# A minibinder for cytochrome c from Geoanaerobacter pelophilus

The starting design is an 89-residue helical minibinder that rests its first, second and fourth helices against cytochrome c from Geoanaerobacter pelophilus.

Target sequence: MLNNATIGTAADTVSIERGKVLFESTKLGKSGKSCATCHPGGKKLEWAGTFDDEKLEEITNRCIQKALQGQPLKEGSDDLKSLTMYLKTFAGPN

Starting design: NLENLSDNEKFNVTMRKIKEIYKKYGSKEAEELLEKFAEVASYNDKAVPSAFKLVIKYKGLGGEKADKALIKELLKLVDEQEEEFLAQQ

Predicted structure:
Amino acid sequence: MLNNATIGTAADTVSIERGKVLFESTKLGKSGKSCATCHPGGKKLEWAGTFDDEKLEEITNRCIQKALQGQPLKEGSDDLKSLTMYLKTFAGPN
Amino acid sequence: NLENLSDNEKFNVTMRKIKEIYKKYGSKEAEELLEKFAEVASYNDKAVPSAFKLVIKYKGLGGEKADKALIKELLKLVDEQEEEFLAQQ
Repeated sequence: MLNNATIGTAADTVSIERGKVLFESTKLGKSGKSCATCHPGGKKLEWAGTFDDEKLEEITNRCIQKALQGQPLKEGSDDLKSLTMYLKTFAGPN
Repeated sequence: NLENLSDNEKFNVTMRKIKEIYKKYGSKEAEELLEKFAEVASYNDKAVPSAFKLVIKYKGLGGEKADKALIKELLKLVDEQEEEFLAQQ
């Protein structure tokens, strides 16, 4: 798999690291909170592997809107994909 | 014994029960509840101990009628807890 690791560099790639930045960000909404405020240490995120990616993204955006008083992240965006990828790192057994 | 669980443990027990009911019957209501409880519990911590009490209320009853009743009560609870949270924003 030559060069696959070099094609999506940091600014244009979906990654767990990008997702973690978003998870800890207090700038997703106007509440002054972040995902980590409500989910310290990933508490109550063991379910993240239960749903397919589309449903997980929908739930995530509703939480951004309701809990963080923010705007949903654009459907299909690298930010939303990265955030949900990070959420899945907390998933428990299915 | 179960009353000594942490809130996160109560959350996971509740989610597991809803998944069990969904696996048994494939009901639309159980599927909807999985999504809604996961969402509402994220921002309204009160939903977790209240939902857990309902799970305990139905412990040992079993059967499809009891399982459907539990799902219905949990859906009502989740809707009420979401409404309460939004009213306080």

Binder helix 1 lies along the target loop carrying Lys43, Lys44, Glu46 and Trp47. Helix 2 covers target Phe51 and Ile59 and pairs acidic side chains with target Lys55, Arg62 and Lys66, while helix 4 reaches target Lys66 and Ala67. All structures and outcomes here are computed from models of the interface, and none is measured. Each variant is built on the best design so far and compared with it.

## The edges of the interface

What happens with L34E in helix 2, E82K in helix 4 and Q89M at the binder's tail?

Prediction: Binding is greatly reduced. Glu34 lies against target Phe51 as leucine does, but places a charge beside the ring. Lys82 turns a salt bridge with target Lys66 into a meeting of like charges, a plausible penalty, and Met89 touches target Gln69 without the former hydrogen bond.

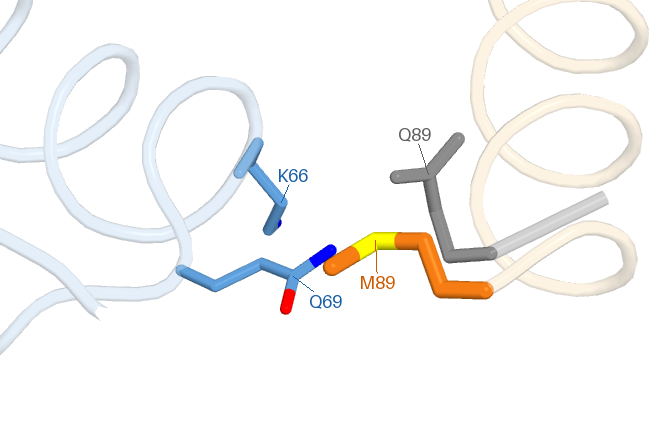
Q89M is shown with target Lys66 and Gln69; in close-ups the old side chain is gray, the new one orange and target residues blue. Each close-up shows one of several predicted models, with close polar atoms joined by dashes; the text goes by what most predictions agree on, which may be fewer bonds.

How does the binder fare with K19E, D45E and E82L?

Prediction: It ranks far lower. Glu19, in helix 1, gives up lysine's hydrogen bond to target Thr50 and only grazes it. Glu45, in a loop, loses the salt bridge to target Lys44, and Leu82 cannot form one with target Lys66. Binder Asp7 pairs with Lys44 instead, apparently without making up the losses.

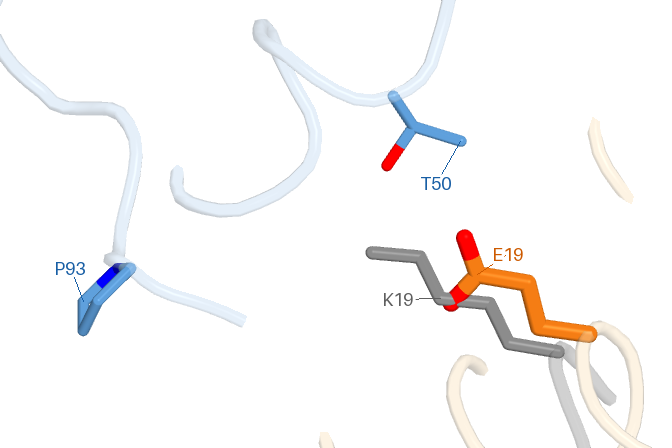
K19E is shown with target Thr50 and Pro93.

## Helices 1 and 2 around target Trp47

What follows from combining F11Y, E35L, A38G and A41S?

Prediction: The variant is expected to be a much weaker binder. The model cannot place it reliably, so its contacts are unknown. In the starting design, Phe11 and Ala38 lie against target Trp47, Ala41's backbone bonds to target Lys44, and Glu35 pairs with target Lys55 and Arg62. Leucine cannot form those salt bridges, and glycine may loosen helix 2.

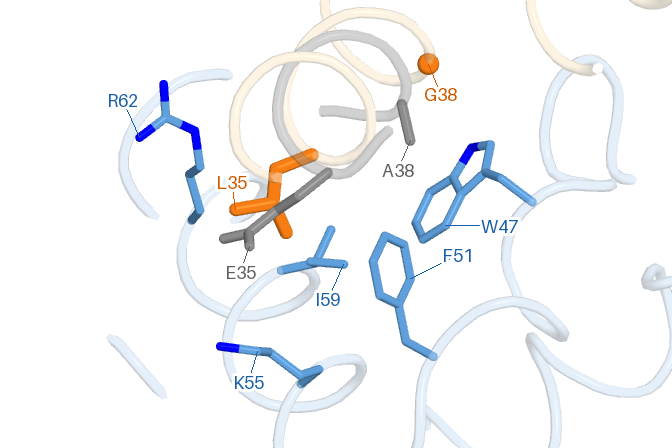
E35L and A38G are shown with target Trp47, Phe51, Lys55, Ile59 and Arg62.

What do N8Y, E20D and E29D do together?

Prediction: They are computed to be strongly unfavorable. Binder positions 20 and 29 make no lasting target contact. Asn8 hydrogen-bonds to target Glu46 and the Lys44 backbone, whereas Tyr8 lies against target Glu46, Trp47, Thr50, Gly92 and Pro93. Contacts made by binder Ala41, Tyr43 and Gln89 also vanish, suggesting that the ring shifts the whole pose.

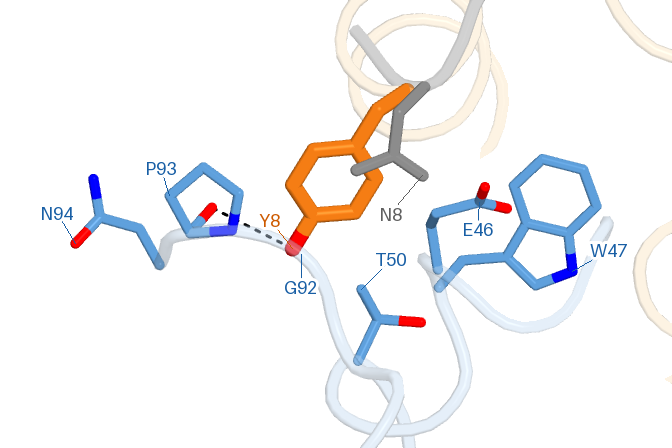
N8Y is shown with target Glu46, Trp47, Thr50, Gly92 and Pro93, the old binder laid onto the new pose.

## Helices 2 and 4 and the flanking contacts

Where do N8E, E39L, F85L and L86A leave the design?

Prediction: It is predicted to bind much worse. Glu8 lacks asparagine's hydrogen bonds. Leu39 touches target Arg62, Cys63 and Lys66 but cannot balance the two positive charges as glutamate does. In helix 4, the smaller Leu85 and Ala86 lose touch with target Ala67 and Lys66, respectively.

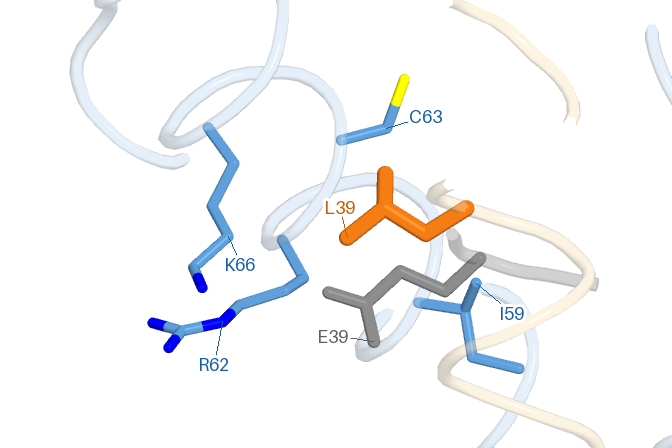
E39L is shown with target Ile59, Arg62, Cys63 and Lys66.

What is the effect of K19L with L86V and Q89N?

Prediction: Binding is sharply reduced. Leu19 still meets target Thr50 but cannot hydrogen-bond to it. The shorter Val86 no longer holds target Lys66, Asn89 only brushes target Gln69, and binder Phe85 leaves target Ala67. The binder's far end seems to lose its hold.

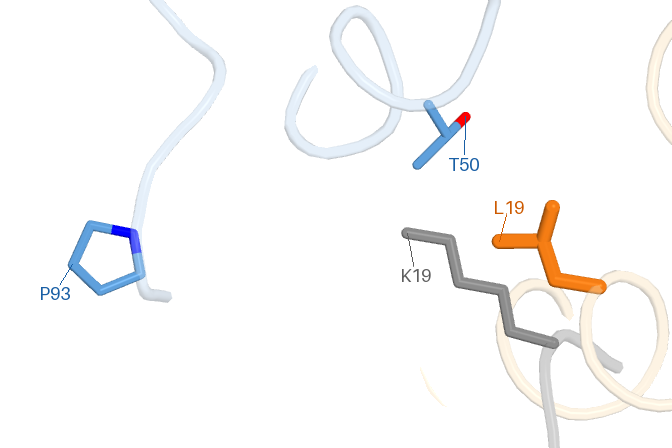
K19L is shown with target Thr50 and Pro93.

How does a variant carrying E39Y, S42E, E82H and F85M compare?

Prediction: It ranks much lower. No dependable pose emerges, so any explanation rests on the old contacts. The replacements remove both acids that pair with target Lys66, put a longer, charged residue where Ser42 bonds to target His39, and take away the ring lying on target Ala67.

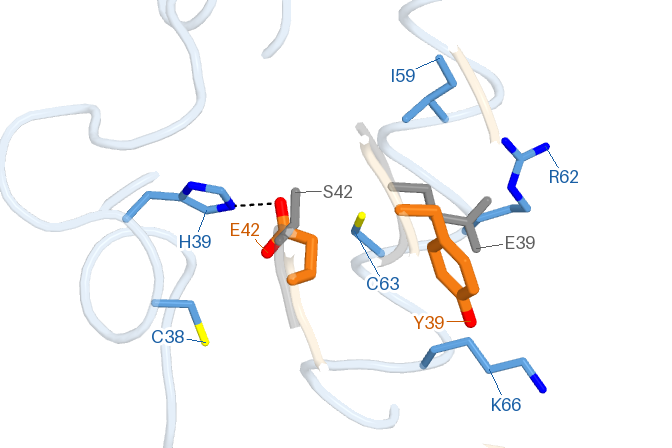
E39Y and S42E are shown with target Cys38, His39, Ile59, Arg62, Cys63 and Lys66.

What about A38T, S42K and Y43L in helix 2, along with E82A?

Prediction: Binding is reduced. Thr38 leaves target Trp47 and only skims Phe51 and Ile59. Lys42 trades serine's hydrogen bond to target His39 for contact with His39 and Cys63. Leu43 preserves tyrosine's contacts with target Lys66 and Ala67, but Ala82 loses the salt bridge to Lys66. The lost polar pairings may outweigh the new contacts that helix 1 makes.

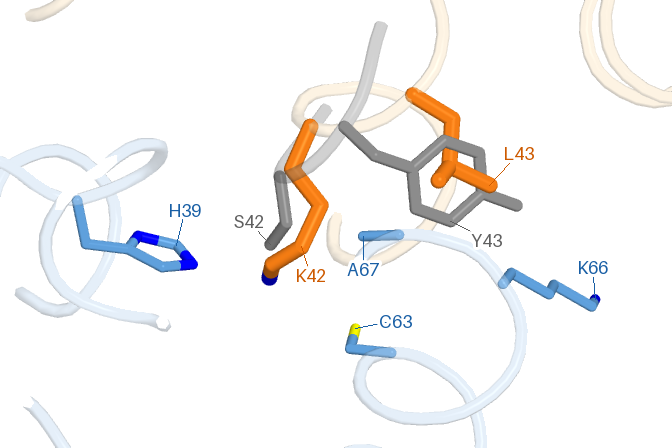
S42K and Y43L are shown with target His39, Cys63, Lys66 and Ala67.

## The face over target Trp47, Thr50 and Phe51

What comes of F11Y, N12Y, E35M and S42H?

Prediction: A far weaker binder is expected. Its position on the target is uncertain. Larger side chains replace Phe11 and Asn12 along the target's Lys44 to Trp47 stretch, and Ser42 beside target His39, so crowding is possible. Met35 also lacks the charge that draws glutamate to target Lys55 and Arg62.

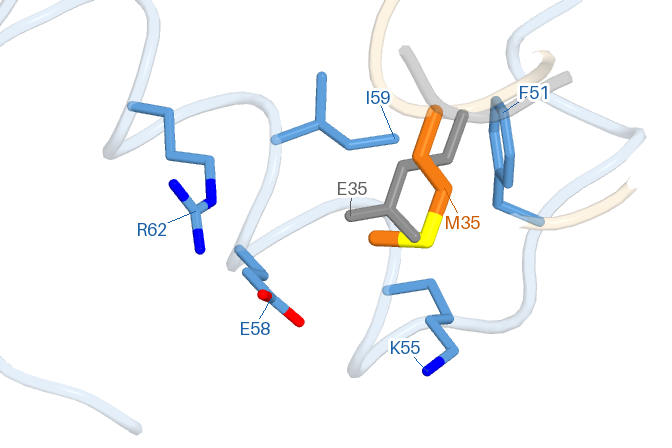
E35M is shown with target Phe51, Lys55, Glu58, Ile59 and Arg62.

How do K19H, L33A, L34K and E82D change things?

Prediction: Binding is improved, and this variant becomes the best design so far. Lys34 keeps leucine's contact with target Phe51 and adds hydrogen bonds to the side chain and backbone of target Thr50, a good use of a long chain with a polar tip. His19 rests on target Trp47 instead of bonding to Thr50. Asp82 retains the salt bridge to target Lys66, and Ala33 has no stable target contact.

Binder Asn12 and Arg16 now engage Trp47 in place of Phe11 and Ala38, and Asp7 pairs with target Lys44, while Glu35 loses its bridge to target Arg62. Similar shifts occur in lower-ranking variants, so the bonds from Lys34 are a likelier contributor, though their effect is not isolated.

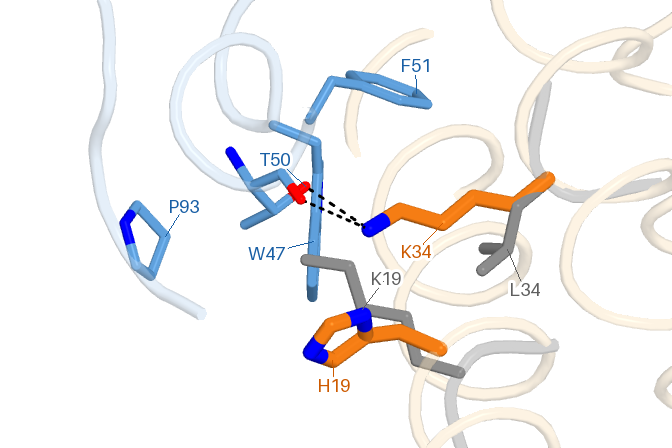
K19H and L34K are shown with target Trp47, Thr50, Phe51 and Pro93.

What does this new design make of F11W, N12D and E39A?

Prediction: The combination is computed to be highly unfavorable. Trp11 extends phenylalanine's contact with target Lys44 to Glu46 and Trp47, and Asp12 keeps the hydrogen bond to Trp47. Ala39, however, touches only target Arg62. Losing glutamate's salt bridges to Arg62 and Lys66 is the most evident cost.

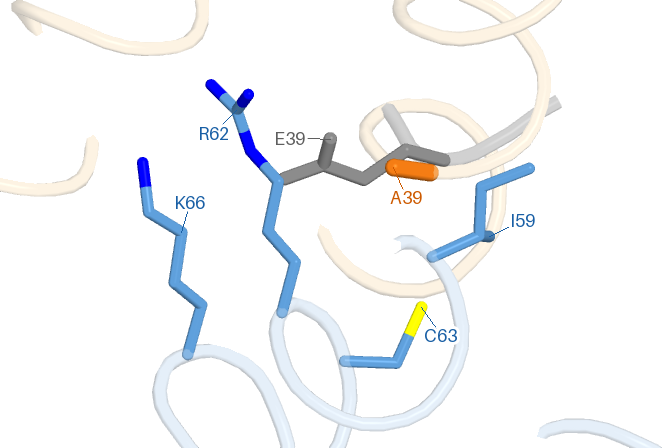
E39A is shown with target Ile59, Arg62, Cys63 and Lys66.

How do M15S, A38I, S42Y and L86D play out?

Prediction: The variant ranks far lower. Ser15 loses methionine's contact with target Trp47, and binder Asn12 and Arg16 also let go of that ring. Ile38 reaches Trp47 as well as target Phe51, while Tyr42 swaps the hydrogen bond to target His39 for contact with Cys38, His39 and Ala67. Asp86 loses leucine's faint touch on target Lys66. Added bulk in helix 2 may unsettle helix 1.

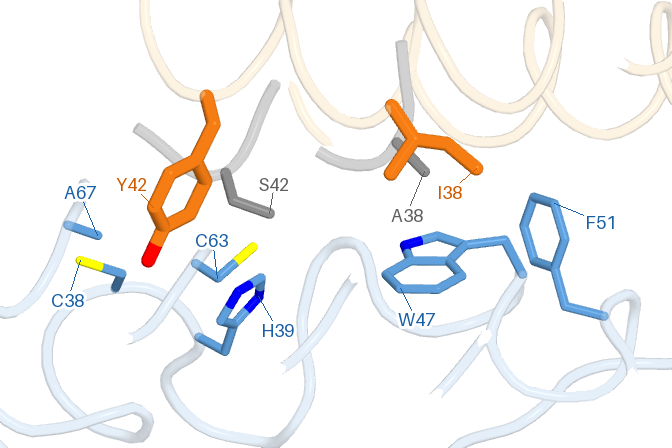
S42Y and A38I are shown with target Cys38, His39, Trp47, Phe51, Cys63 and Ala67.

## The charged patches and their neighbors

What results from R16P, E35Q and V48L?

Prediction: Binding is greatly reduced. Pro16 still touches target Trp47, though proline tends to distort a helix. Neutral Gln35 hydrogen-bonds to target Glu58 but loses the salt bridge to Lys55 and the contact with Phe51. Leu48, in helix 3, stays as marginal to target Lys44 as valine. Binder Asp7 and Glu39 also lose their bridges to target Lys44 and Lys66.

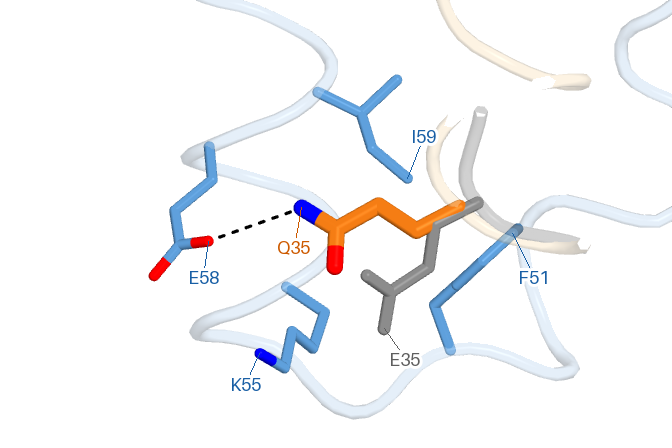
E35Q is shown with target Phe51, Lys55, Glu58 and Ile59.

What happens with N8D, E20D and F85W?

Prediction: This variant is predicted to bind better, and all three replacements carry forward. Asp8 stays against target Lys43 but drops asparagine's hydrogen bonds to target Lys44 and Glu46, and binder Ala41 loses its bond to Lys44. Trp85 lies on target Lys66 as phenylalanine does, and Asp20 remains off the interface. These contacts do not explain the gain, though an acid near lysines or a broader ring over Lys66 could help.

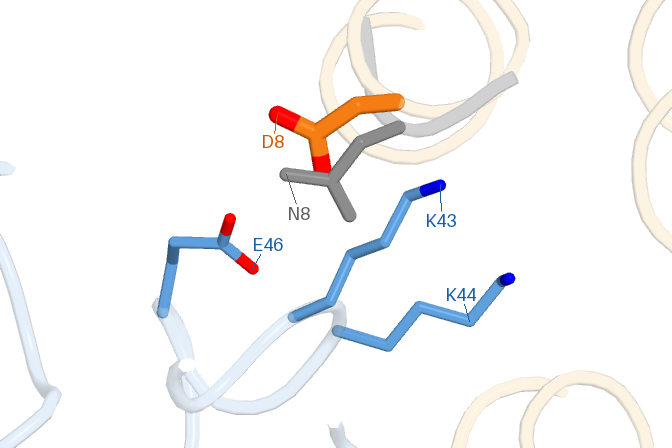
N8D is shown with target Lys43, Lys44 and Glu46.

What if position 8 reverts through D8N, together with K34R and D82V?

Prediction: Binding is essentially unchanged, so the previous design is kept. Asn8 regains its hydrogen bonds, and Arg34 meets target Thr50 and Phe51 much as lysine does, with an added bond to the Thr50 backbone. Val82 touches target Lys66 without a salt bridge, while binder Trp85 bonds to that residue's backbone. Gains and losses may cancel.

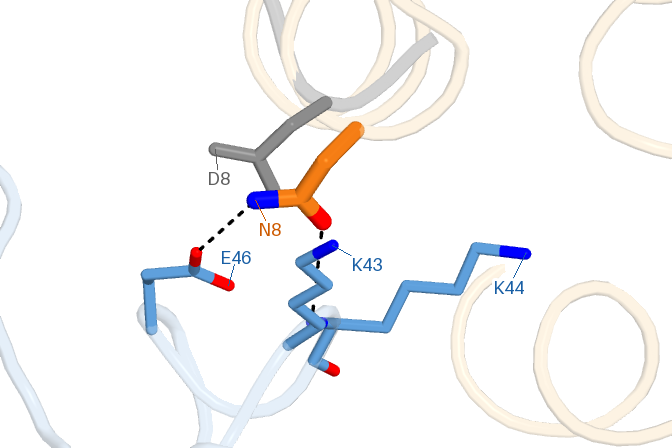
D8N is shown with target Lys43, Lys44 and Glu46.

How does the design respond to M15L, K34Y, E35Q and L86Y?

Prediction: It is expected to be a much weaker binder. Leu15 and Tyr86 keep the contacts with target Trp47 and Lys66, respectively. Tyr34 still bonds to target Thr50 and lies on Phe51, but also reaches Trp47, from which binder Asn12 and Arg16 withdraw. Gln35 loses the salt bridge to target Lys55, and binder Asp7 its bridge to target Lys44. Extra packing apparently cannot replace these polar contacts.

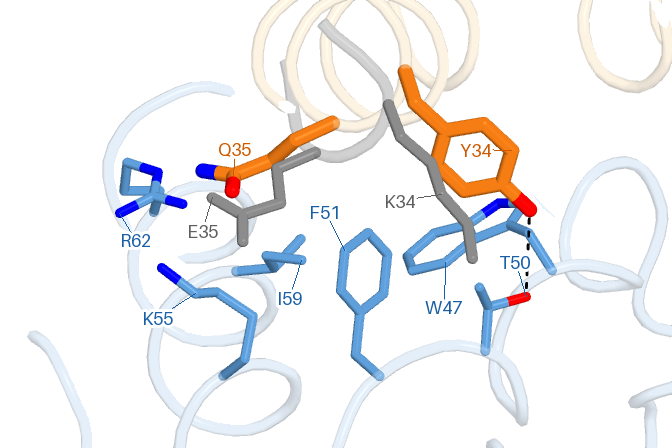
E35Q and K34Y are shown with target Trp47, Thr50, Phe51, Lys55, Ile59 and Arg62.

## The whole interface

The best design overall carries N8D, K19H, E20D, L33A, L34K, E82D and F85W. It ranks higher than the starting design, and its interface is modelled with confidence.

Final design: NLENLSDDEKFNVTMRKIHDIYKKYGSKEAEEAKEKFAEVASYNDKAVPSAFKLVIKYKGLGGEKADKALIKELLKLVDEQDEEWLAQQ

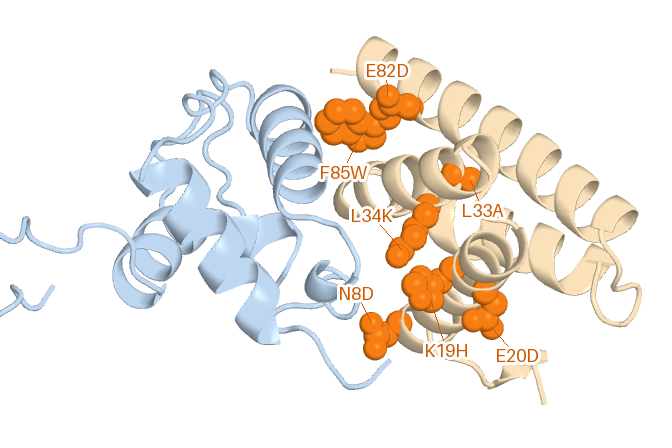
The final complex is shown with the target pale blue, the binder pale orange and side chains that differ from the start as orange spheres.

Because replacements always come in groups, the lessons for single positions are inferences. The predictions favor glutamate at binder positions 35 and 39, facing target Lys55, Arg62 and Lys66; every variant that replaces either ranks far lower. They favor covering target Trp47 with binder Met15, Arg16 and His19, with Asn12 supplying a hydrogen bond. At binder position 34, lysine or arginine can both lie on target Phe51 and bond to Thr50.

At the edges, binder Asp7 and Phe11 meet target Lys44, and position 8 accommodates aspartate or asparagine. Binder Tyr43, Trp85 and Leu86 surround target Lys66. An acid at position 82 suits that lysine, although valine appears there in a variant that ranks about the same.

The predictions argue against enlarging binder Ala38 or Ser42, shrinking Leu86, putting tyrosine at position 8 or a positive charge beside target Lys66, and trading the salt bridges of helix 2 for hydrophobic contact.